User: The target is a bacterial HIT domain-containing protein: MLSGDEREVRTLGTVAYFRSAYAVTEGHYLVIPTRHVETFFDMSPAETEDTRAALHVIRAELMREDASIDGFNIGMNCGTSAGQSIFHAHTHLIPRRTGDVENPRGGVRAVIPSRREYTETTP

The starting design is a 94-residue minibinder: SKLEKKIKKKLEKIKKKIEENKEDKDEPIKVNIIILDKDKEGFYLEEPKEFDTAEEALEYIKEKALKKESKISPGSWSEYDGRKQLNVFLYVNQ

Structure prediction before any mutation:
Amino acid sequence: MLSGDEREVRTLGTVAYFRSAYAVTEGHYLVIPTRHVETFFDMSPAETEDTRAALHVIRAELMREDASIDGFNIGMNCGTSAGQSIFHAHTHLIPRRTGDVENPRGGVRAVIPSRREYTETTP
Amino acid sequence: SKLEKKIKKKLEKIKKKIEENKEDKDEPIKVNIIILDKDKEGFYLEEPKEFDTAEEALEYIKEKALKKESKISPGSWSEYDGRKQLNVFLYVNQ
Repeated sequence: MLSGDEREVRTLGTVAYFRSAYAVTEGHYLVIPTRHVETFFDMSPAETEDTRAALHVIRAELMREDASIDGFNIGMNCGTSAGQSIFHAHTHLIPRRTGDVENPRGGVRAVIPSRREYTETTP
Repeated sequence: SKLEKKIKKKLEKIKKKIEENKEDKDEPIKVNIIILDKDKEGFYLEEPKEFDTAEEALEYIKEKALKKESKISPGSWSEYDGRKQLNVFLYVNQ
């Protein structure tokens, strides 16, 4: 039997984690509670702590396997206005590598593209 | 079929876990099914369902897996608000 399931699901307490089918970068993972909750704000303290623990496990594994990884974005889309399309809470862990974009400055600020940079001019 | 045999083998493991984790014979078994489906935004969940017996829970899981022509996970348990829940993953369109 070939063990090569790229999205093999692993669990940790109240959460599961697996590779995203729509990877932003190589090694993009999702972490989800196994209970049906829609957003981060509905998650229990235990689910939040287990998410944190899973992120640490995934990060350690990814960095051990790929030395080019030198950063991460972590985020959740909560609500339609923030781009949530699956109404089950899921945390993105997105590995980053120097040079994967021309200018990464601002990070998650890019959710509003005109506000990515820290400038004195208003939009 | 080969898939059906693999599902049955996994269901036996799940059955043992249900029996090990069910402290009260009258307590329902809450089942969460998470479907990993590359063609539907990567994953989604079925509505949670409760069953009075292990046999009912296993049949539900079997029917879902066969309908989706999917492999299933061995099952795992989580606890929320003092109540244990069975989690099963179906691997569809991987």

Where does it sit?

Model: It covers target strands carrying A16, F18, L30 and I32, plus nearby loops. Binder F43 lies among target F18, L30, I32, I86, H88 and H90, while binder L36, F89 and Y91 gather around target V9. All structures and outcomes here are computed predictions, not laboratory measurements.

User: What happens with L to I at position 36 and F to V at position 43?

Model: This design scores below the start, which remains the running best. Binder L36 originally touches target V9 and F18, beside the patch F43 fills, but the variant has no reliable placement. Valine may be too short for that patch, though either substitution could be responsible.

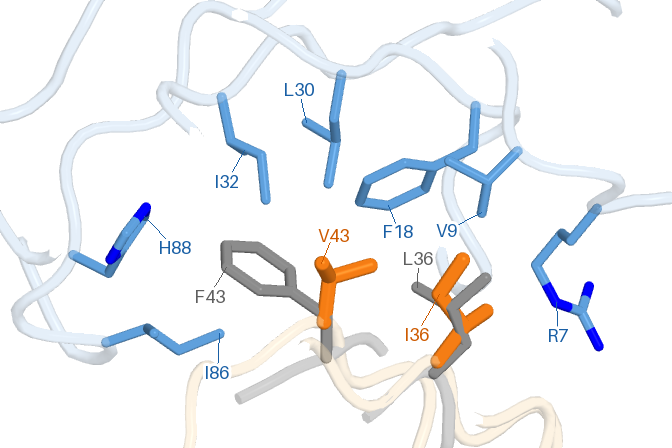
Substitutions at 36 and 43 overlaid on the earlier pose, with old side chains gray, new ones orange, and target residues including V9 and F18 blue. Only one of the repeated predictions is pictured each time, with dashes for its possible hydrogen bonds; the discussion ignores those that don't recur across predictions.

User: And L to S at position 45?

Model: It scores above the start and becomes the running best. Leucine rests against target H88, whereas serine hydrogen-bonds to it, and binder I34 gains contact with target I32. A small polar partner seems to suit this histidine.

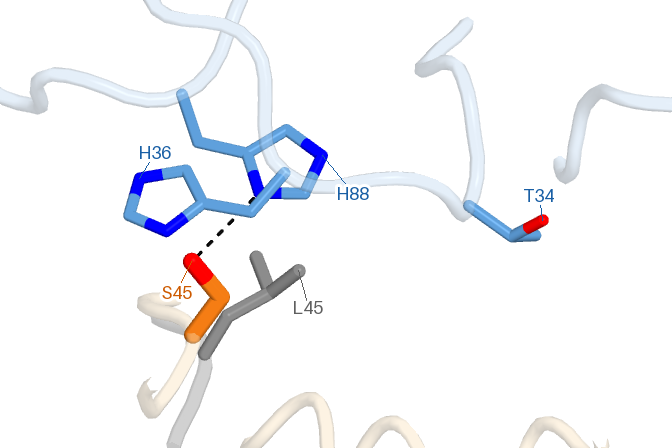
L to S at position 45, with target T34, H36 and H88.

User: How about S to V at position 78 with N to G at position 87?

Model: The pair scores above the running best and is kept. Binder 78 trades a hydrogen bond to target T34 for packing against T14, and glycine gives up asparagine's bond to T34. Binder S76 shifts from target T11 to T34, while binder S45 and P48 reach target H36. The new contacts may outweigh the lost bonds.

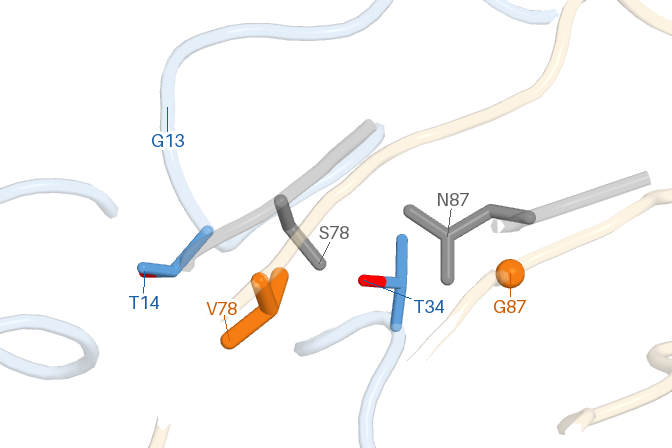
Substitutions at 78 and 87, with target T14 and T34.

User: What about E to T at position 41 and G to Y at position 42?

Model: That scores far below the running best. Binder E41 ordinarily hydrogen-bonds to target S85, and the G42 backbone to target R7; the variant's placement is uncertain. Threonine may lack the reach, or tyrosine may crowd the loop.

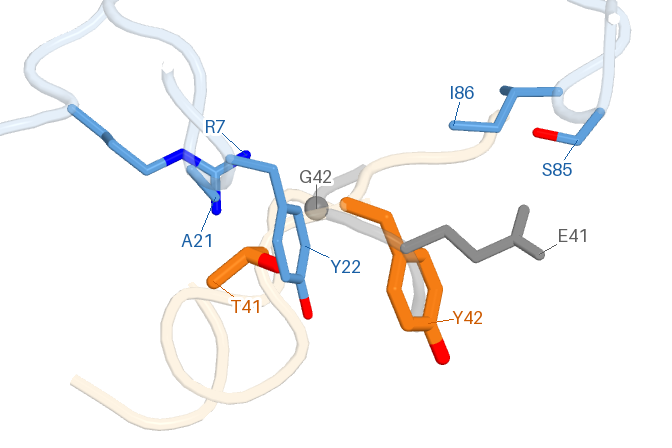
Substitutions at 41 and 42 overlaid on the earlier pose, near target R7 and S85.

User: E to K at position 41, with Y to E at position 80?

Model: The design scores far below the running best. It reverses a charge beside target S85 and I86 and removes a ring lying against target R35 and S44. Either could hurt, but no dependable pose shows which.

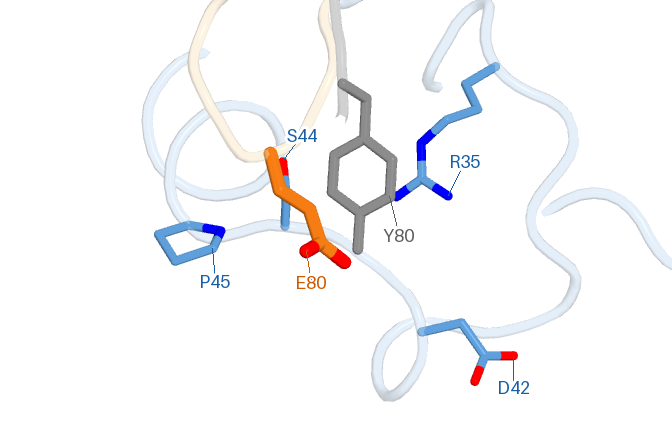
Y to E at position 80 overlaid on the earlier pose, near target R35 and S44.

User: Y to F at position 44 and P to L at position 48?

Model: Together they score far below the running best. Beforehand, binder Y44 only grazes target I86, and binder P48 rests on target H36. Those modest contacts do not explain why the variant cannot be placed reliably.

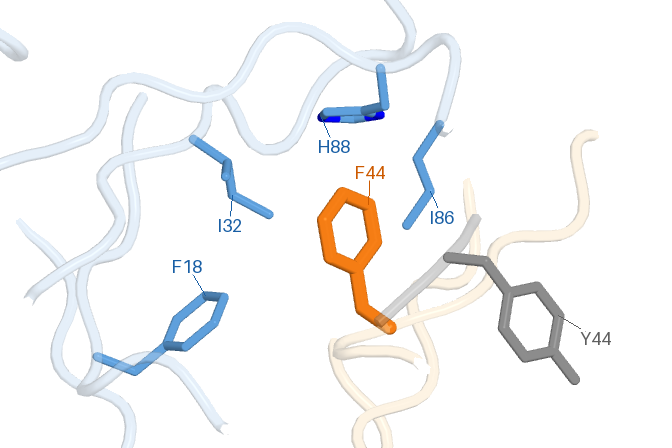
Y to F at position 44, with target I86 and H88.

User: What does F to L at position 89 do?

Model: It scores below the running best, so F89 stays. Leucine retains target V9 and A16 but loses the ring's contacts with I32 and T34, which probably costs packing in this setting.

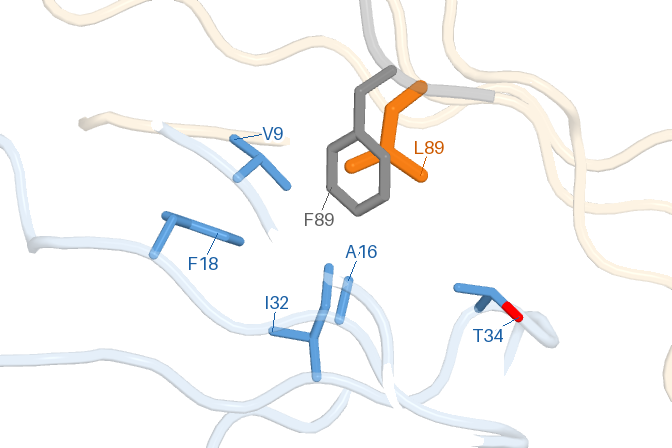
F to L at position 89, with target V9, A16, I32 and T34.

User: And F to A at position 43 with Q to S at position 94?

Model: This scores far below the running best, with no convincing pose. Binder Q94 only brushes target D5 and R7, so emptying the hydrophobic patch around target F18 is the likelier cause.

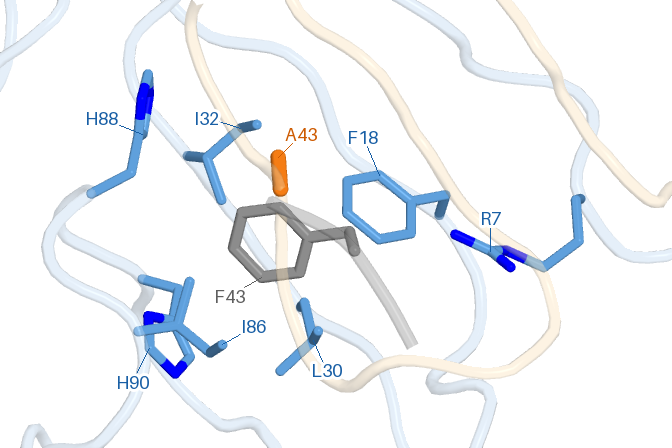
F to A at position 43, with target F18, L30 and I32.

User: Take I to L at position 33, S to T at position 76, F to L at position 89 and V to K at position 92.

Model: The combination scores far above the running best, and all four carry forward. Binder T76 keeps serine's contact with target T34, adds a hydrogen bond to it and reaches T11, plausibly because threonine offers both hydroxyl and methyl groups. Binder L89 exchanges target I32 and T34 for F18, retaining V9 and A16.

Binder 33 still makes no steady contact, and K92 grazes target R7 where valine had no steady partner. Binder Y91 also moves its hydrogen bond from the target's V9 backbone to E8. This design alone cannot apportion the credit.

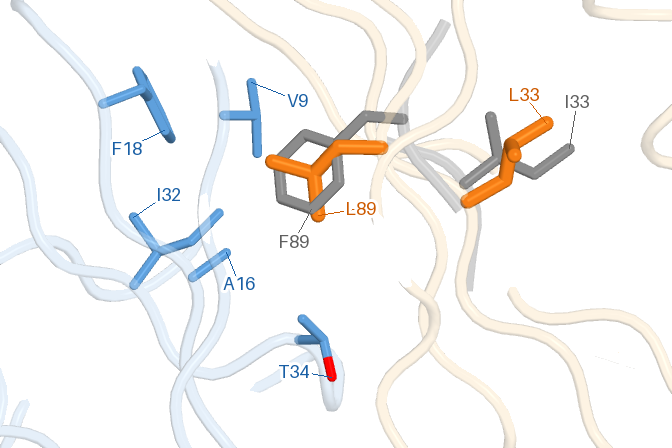
Substitutions at 33 and 89, with target V9, A16 and F18.

User: K to M at position 38 and F to R at position 43?

Model: These score far below the running best, leaving the pose unresolved. Binder K38 normally touches target A21 and bonds through its backbone to Y22. Methionine could preserve a backbone bond, so suspicion falls more on arginine's charge in the largely nonpolar site of binder F43.

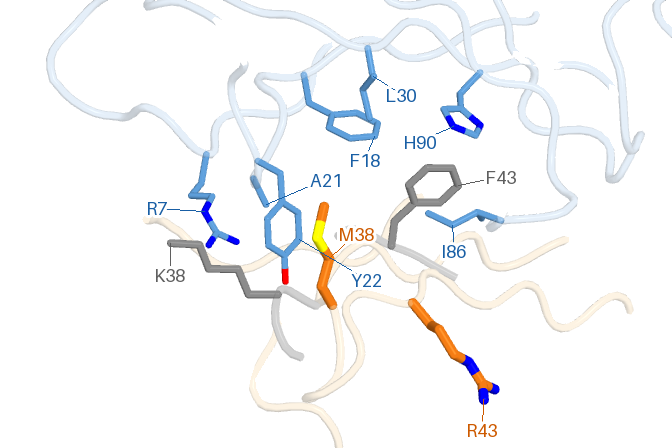
Substitutions at 38 and 43 overlaid on the earlier pose, near target F18, A21 and Y22.

User: What about V to S at position 78?

Model: The reversal scores below the running best. Serine still touches target T14, but binder N32 loses its hydrogen bond to the target's H36 backbone. Valine therefore contributes in its own right, perhaps by steadying this edge of the interface.

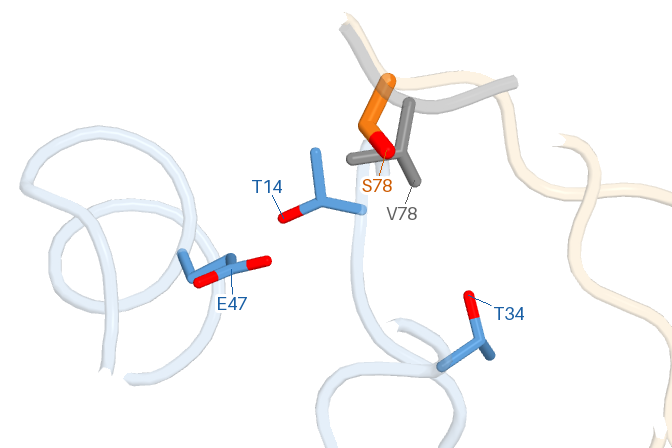
V to S at position 78, with target T14 and T34.

User: F to N at position 43, plus G to T at position 87?

Model: The result scores far below the running best and has no trustworthy placement. Small, polar asparagine probably replaces the ring poorly against target F18 and L30. Threonine also adds bulk where glycine just skims target T34.

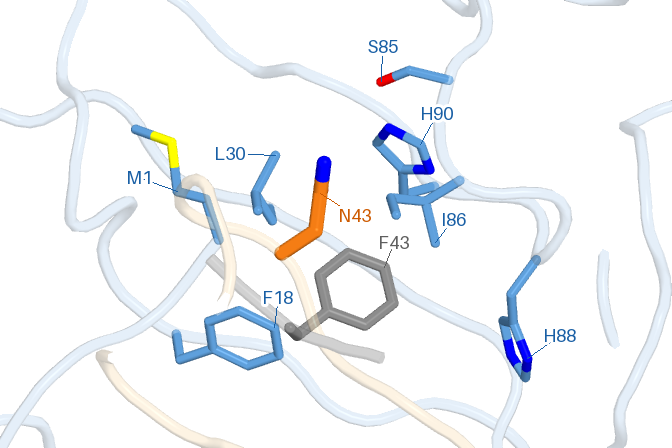
F to N at position 43, with target F18, L30 and I86.

User: How do F to V at position 43 and L to F at position 89 fare?

Model: They score far below the running best. Both original side chains touch target F18, and their replacements' contacts cannot be established. Shrinking one and enlarging the other may disrupt that shared packing.

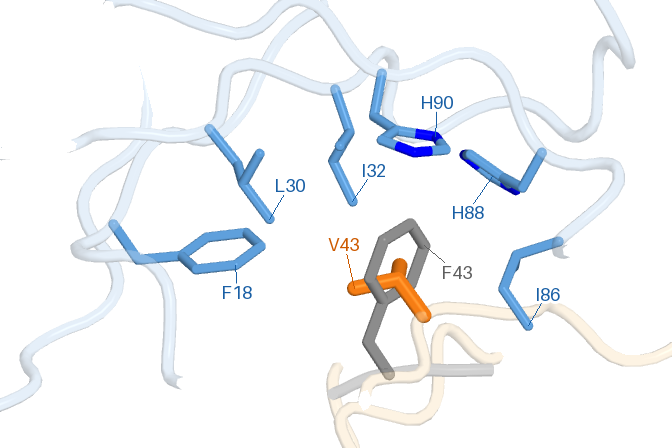
F to V at position 43, with target F18, I32 and H88.

User: And L to F at position 89 alone?

Model: It scores far below the running best. The ring regains target I32 and T34 but leaves F18, and hydrogen bonds disappear from binder T76 to target T34 and from binder Y91 to target E8. The earlier preference for phenylalanine has reversed, so the choice depends on the residues at 33, 76 or 92. One possibility is that the ring competes with T76 for room beside target T34.

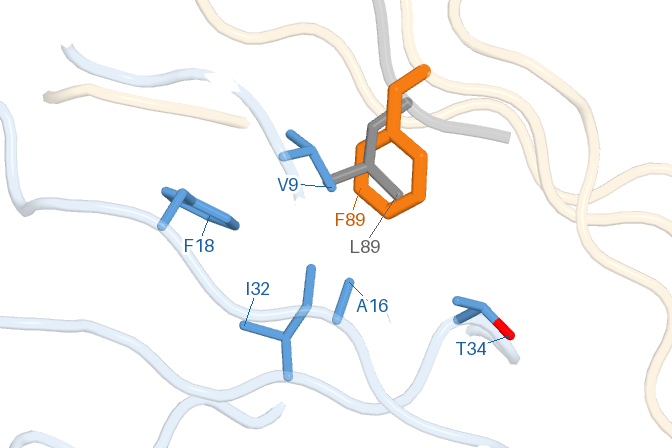
L to F at position 89, with target F18, I32 and T34.

User: What comes of L to F at position 36?

Model: This design scores far below the running best. Phenylalanine keeps target F18 and adds R7 and V9, but binder L89 loses target F18, binder Y91 loses its bond to target E8, and binder N32 leaves target T34. The larger side chain seems to gain contacts at other residues' expense.

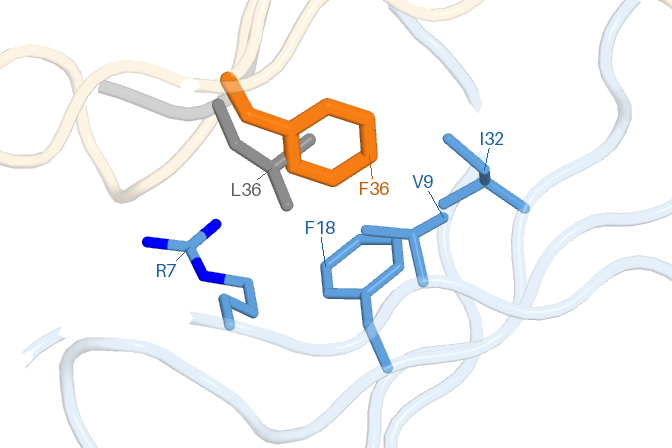
L to F at position 36, with target R7, V9 and F18.

User: Consider I to L at position 34, F to Y at position 43, Y to R at position 80 and N to E at position 93.

Model: That set scores far below the running best, without a credible pose. Binder I34 normally lies against target I32, T34 and H88, while N93 hardly reaches the target. Tyrosine's hydroxyl may fit poorly at 43, or binder R80 may repel target R35, but the effects are inseparable.

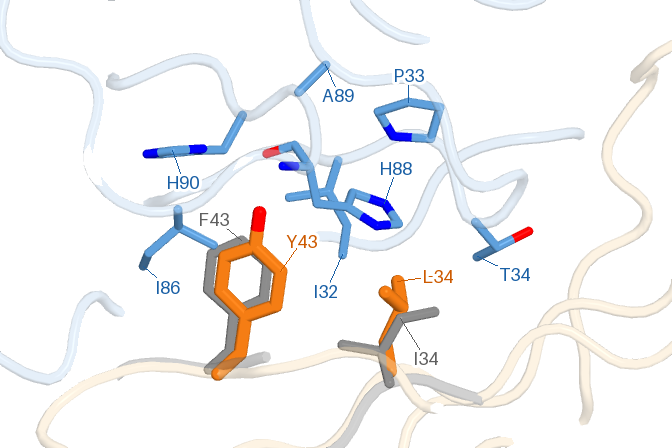
Substitutions at 34 and 43 overlaid on the earlier pose, near target I32, T34 and H88.

User: E to V at position 41, E to Y at position 46, T to H at position 76 and K to E at position 92?

Model: This scores far below the running best, and its placement is unclear. Binder E46 and K92 make only glancing contacts, so removing the side chains that hydrogen-bond to target S85 and T34, binder E41 and T76, may matter more.

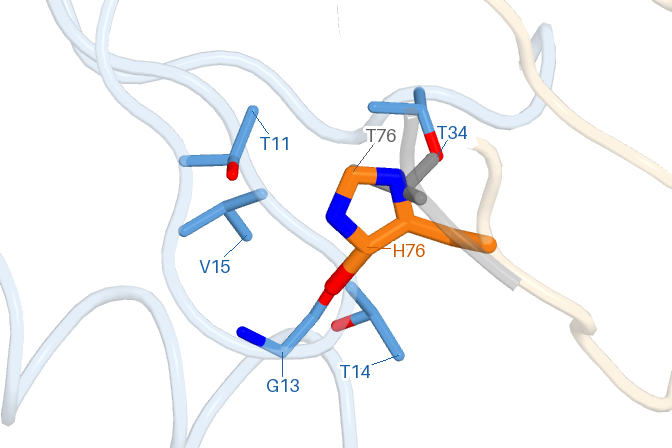
T to H at position 76, with target T11 and T34.

User: What about Y to F at position 91?

Model: It scores far below the running best. The ring still meets target V9, but the hydrogen bond and packing with E8 vanish, and binder N32 loses target T34. Only a hydroxyl is removed, suggesting that its bond to the glutamate is important.

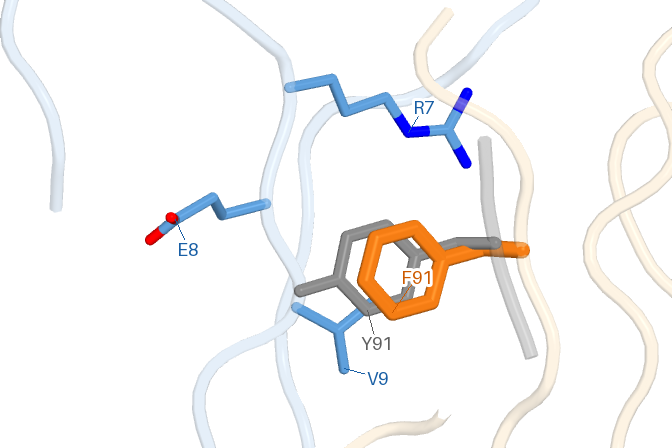
Y to F at position 91, with target E8 and V9.

User: And I to T at position 34, E to D at position 41, F to I at position 43 and Q to Y at position 85?

Model: The design scores far below the running best, and the pose shifts. Binder T34 bonds to the target's T34 backbone but loses target I32. Binder D41 abandons target S85 and I86 for S20, A21, Y22 and L30, while binder Y85 stays on target R35. Binder I43 misses target F18, L30 and H90, and hydrogen bonds to target Y22 and H88 disappear. The new contacts apparently cannot compensate.

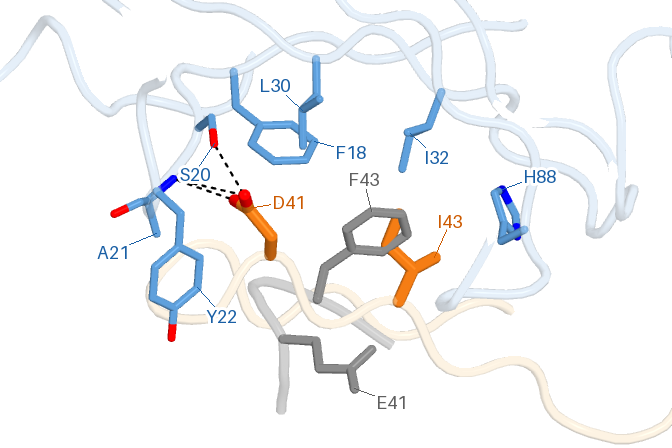
Substitutions at 41 and 43, with target F18, S20, A21 and I32.

User: Which design is best overall?

Model: The best is this sequence: SKLEKKIKKKLEKIKKKIEENKEDKDEPIKVNLIILDKDKEGFYSEEPKEFDTAEEALEYIKEKALKKESKISPGTWVEYDGRKQLGVLLYKNQ

It carries L33, S45, T76, V78, G87, L89 and K92, scores far above the start, and has a confidently predicted interface.

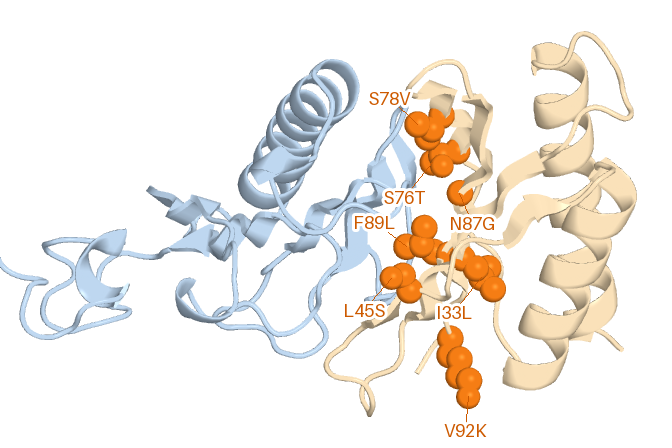
The final complex, with the target pale blue, the binder pale orange and side chains changed from the start as orange spheres.

User: What does this target want from a binder?

Model: The predictions favor phenylalanine at binder 43, filling the patch around target F18, L30 and I32. Every design replacing it scores lower, although each also carries other substitutions. Around it they favor medium aliphatic side chains: I34, L36 and, alongside L33, T76 and K92, leucine at 89. Valine at 78 suits target T14.

They also favor hydrogen bonds around that core: binder S45 with target H36 and H88, binder T76 with target T34, and binder Y91 with target E8. Binder E41 near target S85 and binder Y80 against target R35 look worth retaining, on less direct evidence.

In the final setting, the predictions argue against small, polar or charged replacements at 43, phenylalanine at 36 or 89, and removing the hydroxyl at 91.